Target, the tick (Ixodidae) ribonuclease P/MRP protein subunit POP5: MVRLKHRYILVEILWKDWQNPSIHQLPVAEEDIYGSVRNAIQYLHGEFGVGVTRFHLTIKFFNPYTRVFLLRTRRGAHTLTLSALPFVTKIKDDAATLRVLKLAGTIRSCLKFLKKYDCAVMLDVLNRAVSAEAKRQAKEKIAEVYASMETTKGGIRPM

Starting binder, a nanobody: DVQLVESGGGLVQAGGSLRLSCAASGFTVSDYFMYWGRQAPGKGREWVSDINPKYDLGYYASSVKGRFTISRDNAKNTLYLQMNNLKPEDTALYYCVKVDDPDDYYTLSVWGQGTQVTVSS

Backbone model:
Amino acid sequence: MVRLKHRYILVEILWKDWQNPSIHQLPVAEEDIYGSVRNAIQYLHGEFGVGVTRFHLTIKFFNPYTRVFLLRTRRGAHTLTLSALPFVTKIKDDAATLRVLKLAGTIRSCLKFLKKYDCAVMLDVLNRAVSAEAKRQAKEKIAEVYASMETTKGGIRPM
Amino acid sequence: DVQLVESGGGLVQAGGSLRLSCAASGFTVSDYFMYWGRQAPGKGREWVSDINPKYDLGYYASSVKGRFTISRDNAKNTLYLQMNNLKPEDTALYYCVKVDDPDDYYTLSVWGQGTQVTVSS
């Protein structure tokens, strides 16, 4: 047996409303994202790319409120996965593009980055809120995000 | 003990159909990445189709897309490959594979013995 190493790619979804976000929770599931990524790999790299990536390609978590997911891929083959991500132009039936936030060798490194990134995004959401109701809704969203992060952290095996 | 037993192969005329079964024991098929591969005489192993354990989504090699359908029956702990509109070039030994790919440990694979599919013209 050979001990395999993985790479973890933290990815943000730029949904069709990215300039003026109006959707609270993205109306897609993890499987829709996985399918888009898998199809982009097959489109760009053919059956060779699918063959060297498919066993290891895993979505570790997806937060539909922050629009961020963590993608696992194999070290070495991760360049095939990375190069395919810009070729995702839709998820399910809706226009979307992907932005890579972080590439790391450990889930911990990605979660450390994400905690910092999410704090900055949540502060921006709060600063943009112009009414008491908007601020209350933003705080509820932040609480939901932190609850989902605790669930995701508990479900990811430590390194 | 983990075992995979393929069945359902045989001789069929071109344009015909077969359904392959992969009966699993020692593990639950819905918990692991599983795939069908094939090996034609004198040729290398070829990926045919796989199914994601988490999402129940099937994926296919371009040579079989639209003709083959992968599925599983969790109650019977069995993986299936429905093969329609068979062609002579589909003649091969068909085998199923279970893959365990943990984050912090070795990738482990278990292979079935295979079932022969022969497509006559």

Residues are numbered sequentially along each chain, without an antibody scheme. Every structure and binding outcome described here was computed rather than measured.

The site centred on a helical surface of POP5 bearing acidic E30, E31 and E47, basic R38 and R54, and aromatic Y34 and F55. The binder's CDR2 set Y55 and Y59 against target Y34 and paired D50 with the two arginines. Binder F33, Y35 and V99 gathered around target F55, while framework W47 and S62 met target E47. In CDR3, D101 and D103 reached target R72.

## Mutant 1: Y35F and Y59R

The pair Y35F and Y59R scored far below the starting design, which remained the reference. Binder Y35 in CDR1 had rested on target F55, and Y59 in CDR2 on target Y34 and R38. The mutant could not be placed reliably. An arginine beside target R38 may have been repelled, but the two substitutions were not tested apart.

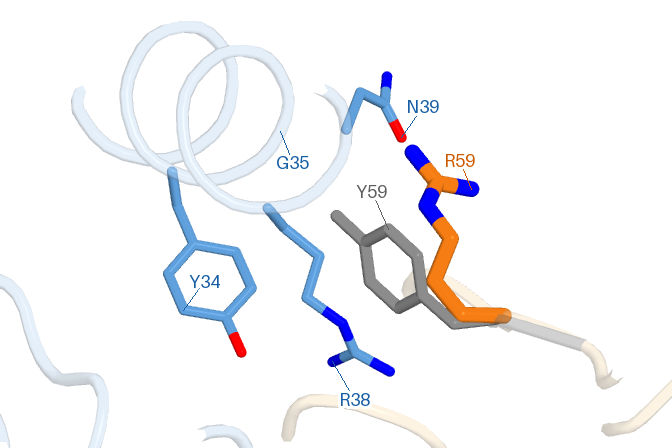
Y59R laid onto the earlier pose near target Y34 and R38, with the old side chain gray, the new one orange and target residues blue. Each close-up shows one of several predicted models, with close polar atoms joined by dashes; a bond that most other predictions lack is treated as absent in the text.

## Mutant 2: Y55R and T107S

With Y55R and T107S, the nanobody was predicted to bind far worse, and neither was kept. Binder Y55 had hydrogen-bonded to target E30 and lain against E30, E31 and Y34, whereas T107 in CDR3 only grazed target H56. No dependable pose emerged. The tyrosine's richer contacts made its loss the likelier cause.

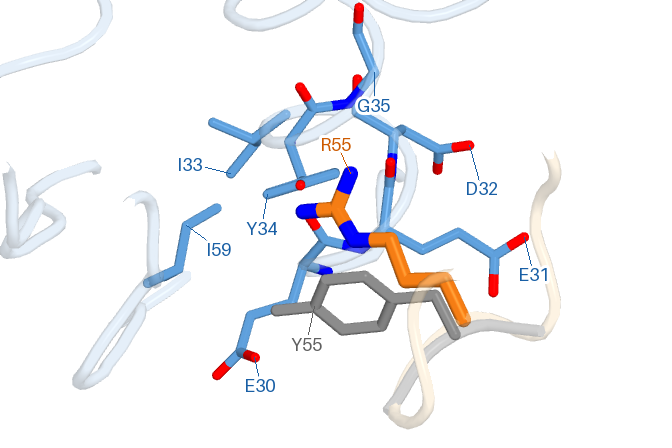
Y55R superimposed on the earlier pose, near target E30, E31 and Y34.

## Mutant 3: Y55R

On its own, Y55R also scored far below the reference and was dropped. The pose was again uncertain, so this substitution sufficed for the damage. Arginine might seem a natural partner for target E30 and E31, but opposite charge apparently could not replace the fit of the tyrosine ring and hydroxyl.

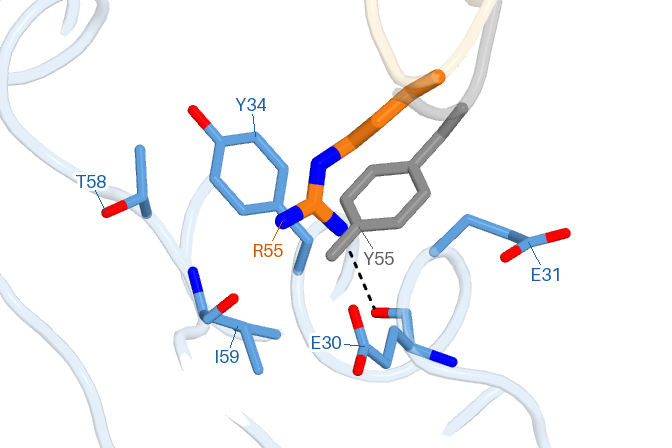
Y55R with target E30, E31, Y34 and I59.

## Mutant 4: Y35L and D50E

Combining Y35L with D50E was predicted to be damaging, and the reference stood. Binder L35 still touched target F55, and E50 kept the salt bridges to target R38 and R54. However, the pose shifted and binder N52 lost its packing against target Y34. Either the longer acid or the missing ring may have disturbed the surrounding fit.

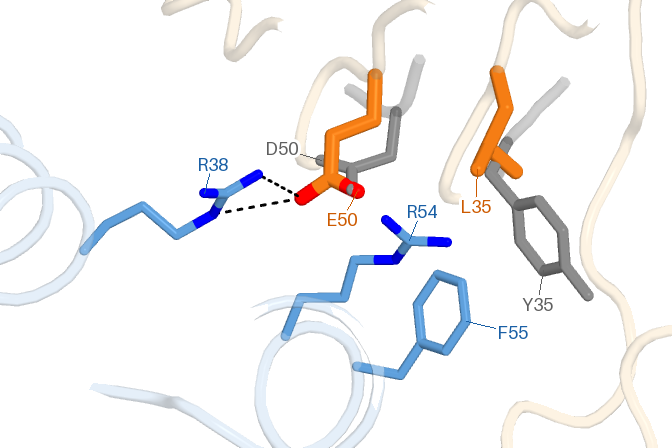
D50E and Y35L beside target R38, R54 and F55.

## Mutant 5: Y55K and Y59Q

The mutant carrying Y55K and Y59Q was predicted to bind much worse and was discarded. Both CDR2 tyrosines that had leaned on target Y34 were gone, and no convincing complex was found. This agreed with the result for arginine at binder position 55, although Y59Q may have contributed.

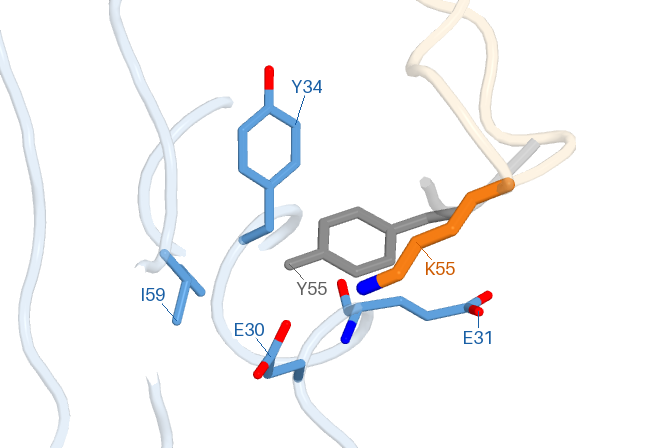
Y55K laid onto the earlier pose, beside target E30, E31 and Y34.

## Mutant 6: T107F

T107F in CDR3 scored below the reference and was not retained. Where threonine had only brushed target H56, phenylalanine pressed against both F55 and H56. Yet binder E46 now lay close to target E47, and repulsion between these acids may have outweighed the added packing.

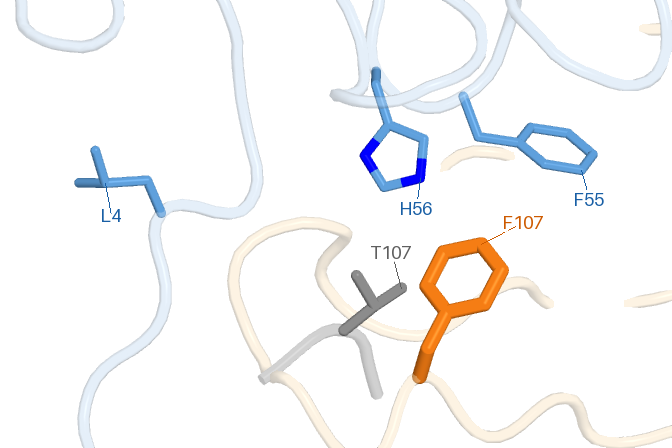
T107F with target L4, F55 and H56.

## Mutant 7: L57S

L57S in CDR2 was predicted to be advantageous, and this mutant became the reference. Leucine had simply rested against target E31, whereas serine hydrogen-bonded to it through both backbone and side chain. Binder Y59 also gained contact with target G35. A small polar residue probably suited the neighbouring carboxylate better than a hydrophobic one.

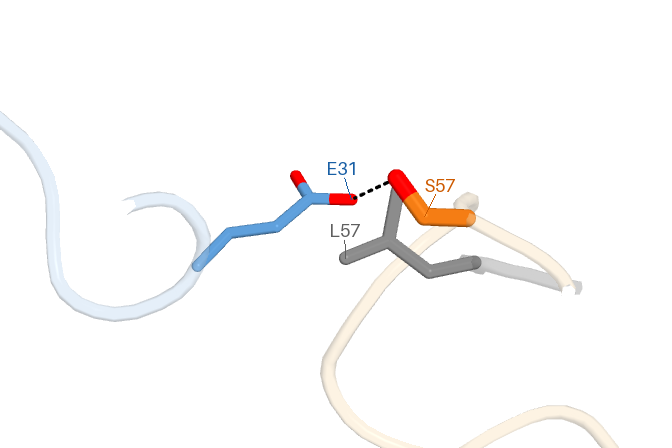
L57S next to target E31.

## Mutant 8: D50T and N52G

Together, D50T and N52G scored far below the new reference and were set aside. Binder D50 had formed salt bridges with target R38 and R54, and N52 had hydrogen-bonded to target Y34. The mutant had no reliable placement. Leaving those arginines without their acidic partner was a plausible cause, though glycine could also have loosened CDR2.

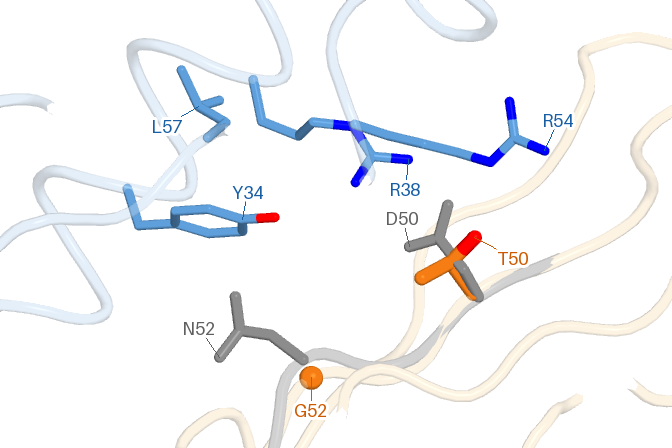
D50T and N52G overlaid on the earlier pose, with target Y34, R38 and R54.

## Mutant 9: F33W and Y106N

With F33W and Y106N, the binder was predicted to bind better, and both entered the reference. Binder F33 had touched target R54 and F55; the larger tryptophan spanned target Y34 and F55. Binder position 106 stayed peripheral, trading a glancing contact with target K5 for others with M1 and V2.

The pose shifted, bringing binder P102 against target F55 and binder D104 against target M1. Meanwhile, binder S57 lost its hydrogen bonds to target E31, and binder N52 its packing on target Y34. Bridging two aromatic residues may have compensated, but neither substitution was isolated.

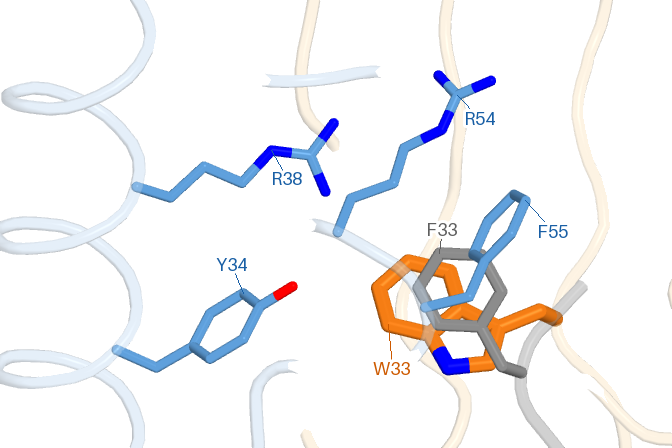
F33W among target Y34, R38, R54 and F55.

## Mutant 10: Y55S

Y55S was predicted to be highly damaging, so the tyrosine stayed. Serine only skimmed target E31, giving up the hydrogen bond to E30 and the packing on Y34. Neighbouring binder K54 also lost its salt bridge to target E30 and its hydrogen bond to the backbone of target I59. With both long cationic and small polar replacements faring poorly, the tyrosine's shape and reach seemed important.

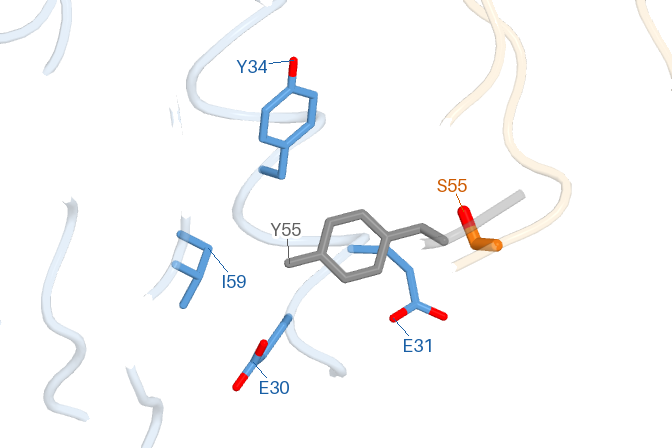
Y55S with target E30, E31, Y34 and I59.

## Mutant 11: Y59L and P102Y

Pairing Y59L with P102Y gave a mutant that scored far below the reference, and it went no further. Binder L59 still contacted target Y34 and R38. In CDR3, P102 had lain against target F55 and made a backbone hydrogen bond to H56, but Y102 found no lasting partner, and binder D104 left target M1. The visible losses were in CDR3, although that did not clear Y59L.

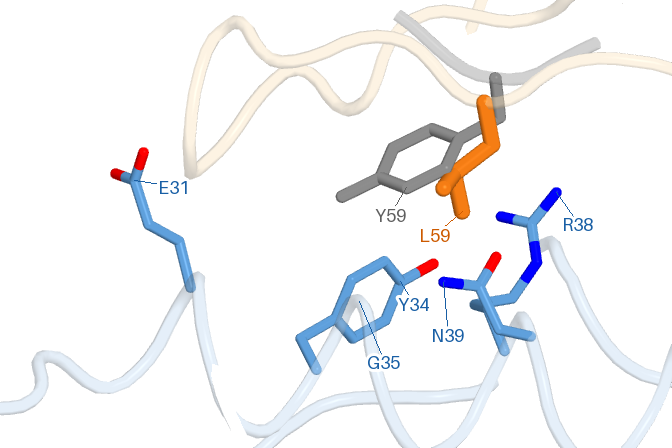
Y59L near target Y34, G35 and R38.

## Mutant 12: Y105E

Y105E in CDR3 scored above the reference and was carried forward. Tyrosine had contacted target L4. Glutamate lay against both V2 and L4, and its backbone hydrogen-bonded to that of target V2. It made no salt bridge, so the gain probably came from how the loop settled along the target's N-terminus.

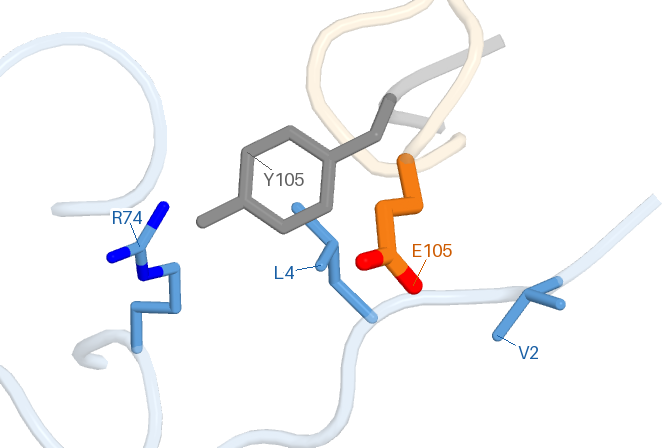
Y105E with target V2, L4 and R74.

## Mutant 13: Y59L

Tested alone, Y59L was predicted to bind far worse and was rejected. Binder Y59 had covered target Y34 and R38; leucine kept R38 but exchanged Y34 for Q42 and V50. Binder W33 gained contact with target R54, and binder N52 regained its hydrogen bond and packing with target Y34. These additions apparently could not make up for the tyrosine.

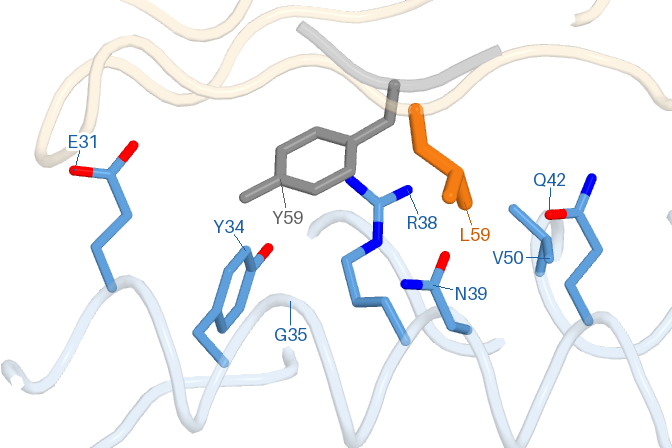
Y59L among target Y34, R38, Q42 and V50.

## Mutant 14: N52H and S109K

N52H and S109K were jointly predicted to be advantageous, and the reference took on both. Binder N52 had scarcely reached target Y34, whereas histidine set its ring against it. Position 109 in CDR3 had no persistent target contact before or after, and binder K54 lost its hydrogen bond to the backbone of target I59. The added ring contact was the simplest explanation, though an indirect effect of the lysine remained possible.

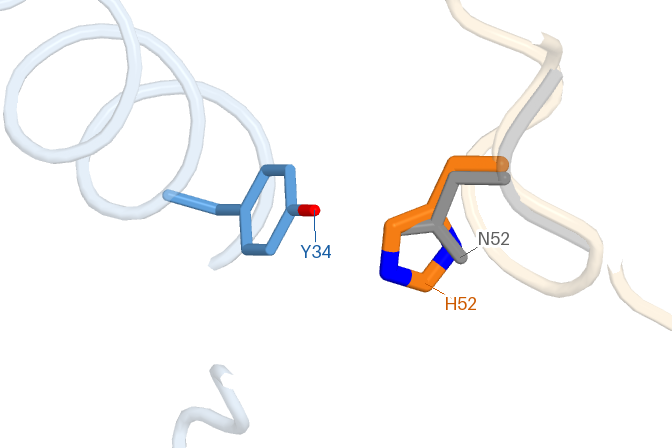
N52H beside target Y34.

## Mutant 15: S57Y and D103Y

The combination of S57Y and D103Y scored far below the reference, which was left unchanged. Binder D103 had held a salt bridge to target R72, a hydrogen bond to H6 and a backbone pairing with L4. In the mutant's different pose, Y103 instead met target F55, H56, R74 and the backbone of V52. Binder position 57 moved from target E31 to Y34, G35 and R38. Loss of the acidic anchor, extra bulk in CDR2, or both may have driven the rearrangement.

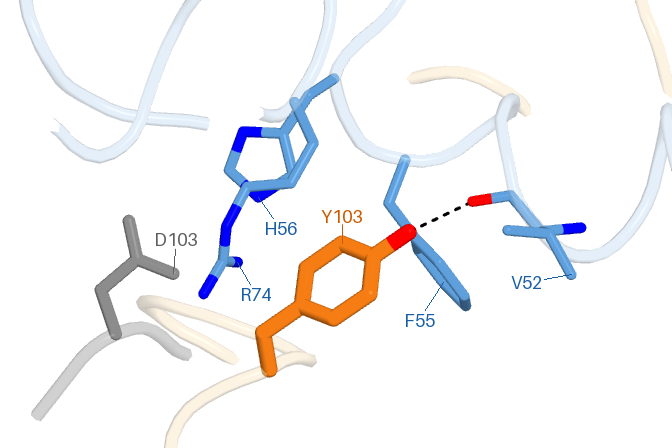
D103Y with the old binder laid onto the new pose, near target V52, F55, H56 and R74.

## Mutant 16: E105Y

The reversion E105Y was predicted to be strongly damaging, so glutamate was kept. Tyrosine only grazed target K5, losing the backbone hydrogen bond to V2 and the packing on V2 and L4. Binder D101 gained a hydrogen bond to target H56 but lost its salt bridge to R3, while binder W47 and P102 parted from target V50 and F55, respectively. This supported the idea that E105 helped position the whole of CDR3.

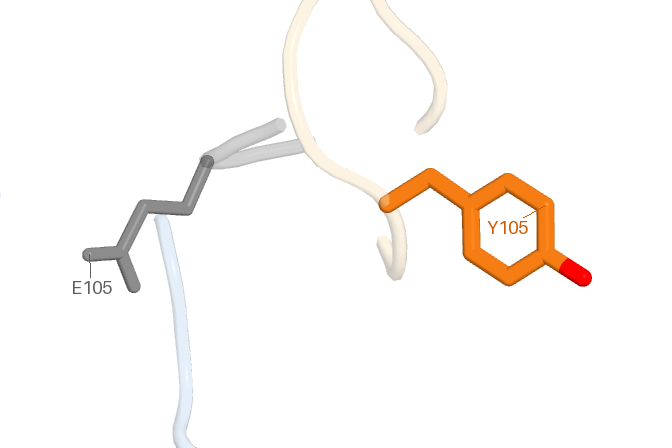
E105Y with the old binder laid onto the new pose and no target residue close enough to be drawn.

## The final design

The best design overall was mutant 14: DVQLVESGGGLVQAGGSLRLSCAASGFTVSDYWMYWGRQAPGKGREWVSDIHPKYDSGYYASSVKGRFTISRDNAKNTLYLQMNNLKPEDTALYYCVKVDDPDDENTLKVWGQGTQVTVSS

It carried F33W, N52H, L57S, Y105E, Y106N and S109K. It was predicted to bind far better than the starting nanobody, with a confidently modelled interface.

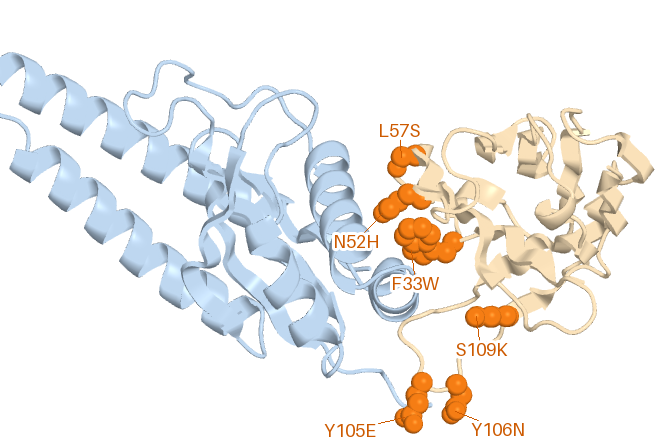
The final complex, with the target pale blue, the binder pale orange and side chains that differ from the start as orange spheres.

## What POP5 wants from a binder

The predictions favored rings around target Y34 and F55. Binder Y55 and Y59 had the clearest support, since single substitutions at either were very costly. W33 and H52 joined this cluster, though each arrived with a second substitution, and binder Y35, V99 and P102 completed the cover of target F55.

Around that core, the favored designs placed short acids opposite target arginines: binder D50 against R38 and R54, D101 against R3, and D103 against R72. They also preferred a small polar serine at binder position 57, beside target E31, and glutamate at 105, where CDR3 paired with the target's N-terminal backbone.

The predictions argued against trading binder Y55 for a positive charge or a small side chain, replacing Y59 with leucine, or putting an aromatic residue at 105 or 107. Changes to binder Y35, D50, P102 and D103 also fared poorly, though only tested in pairs. Extra contacts alone were a poor guide when they came at the cost of the CDR2 tyrosines or brought like charges together.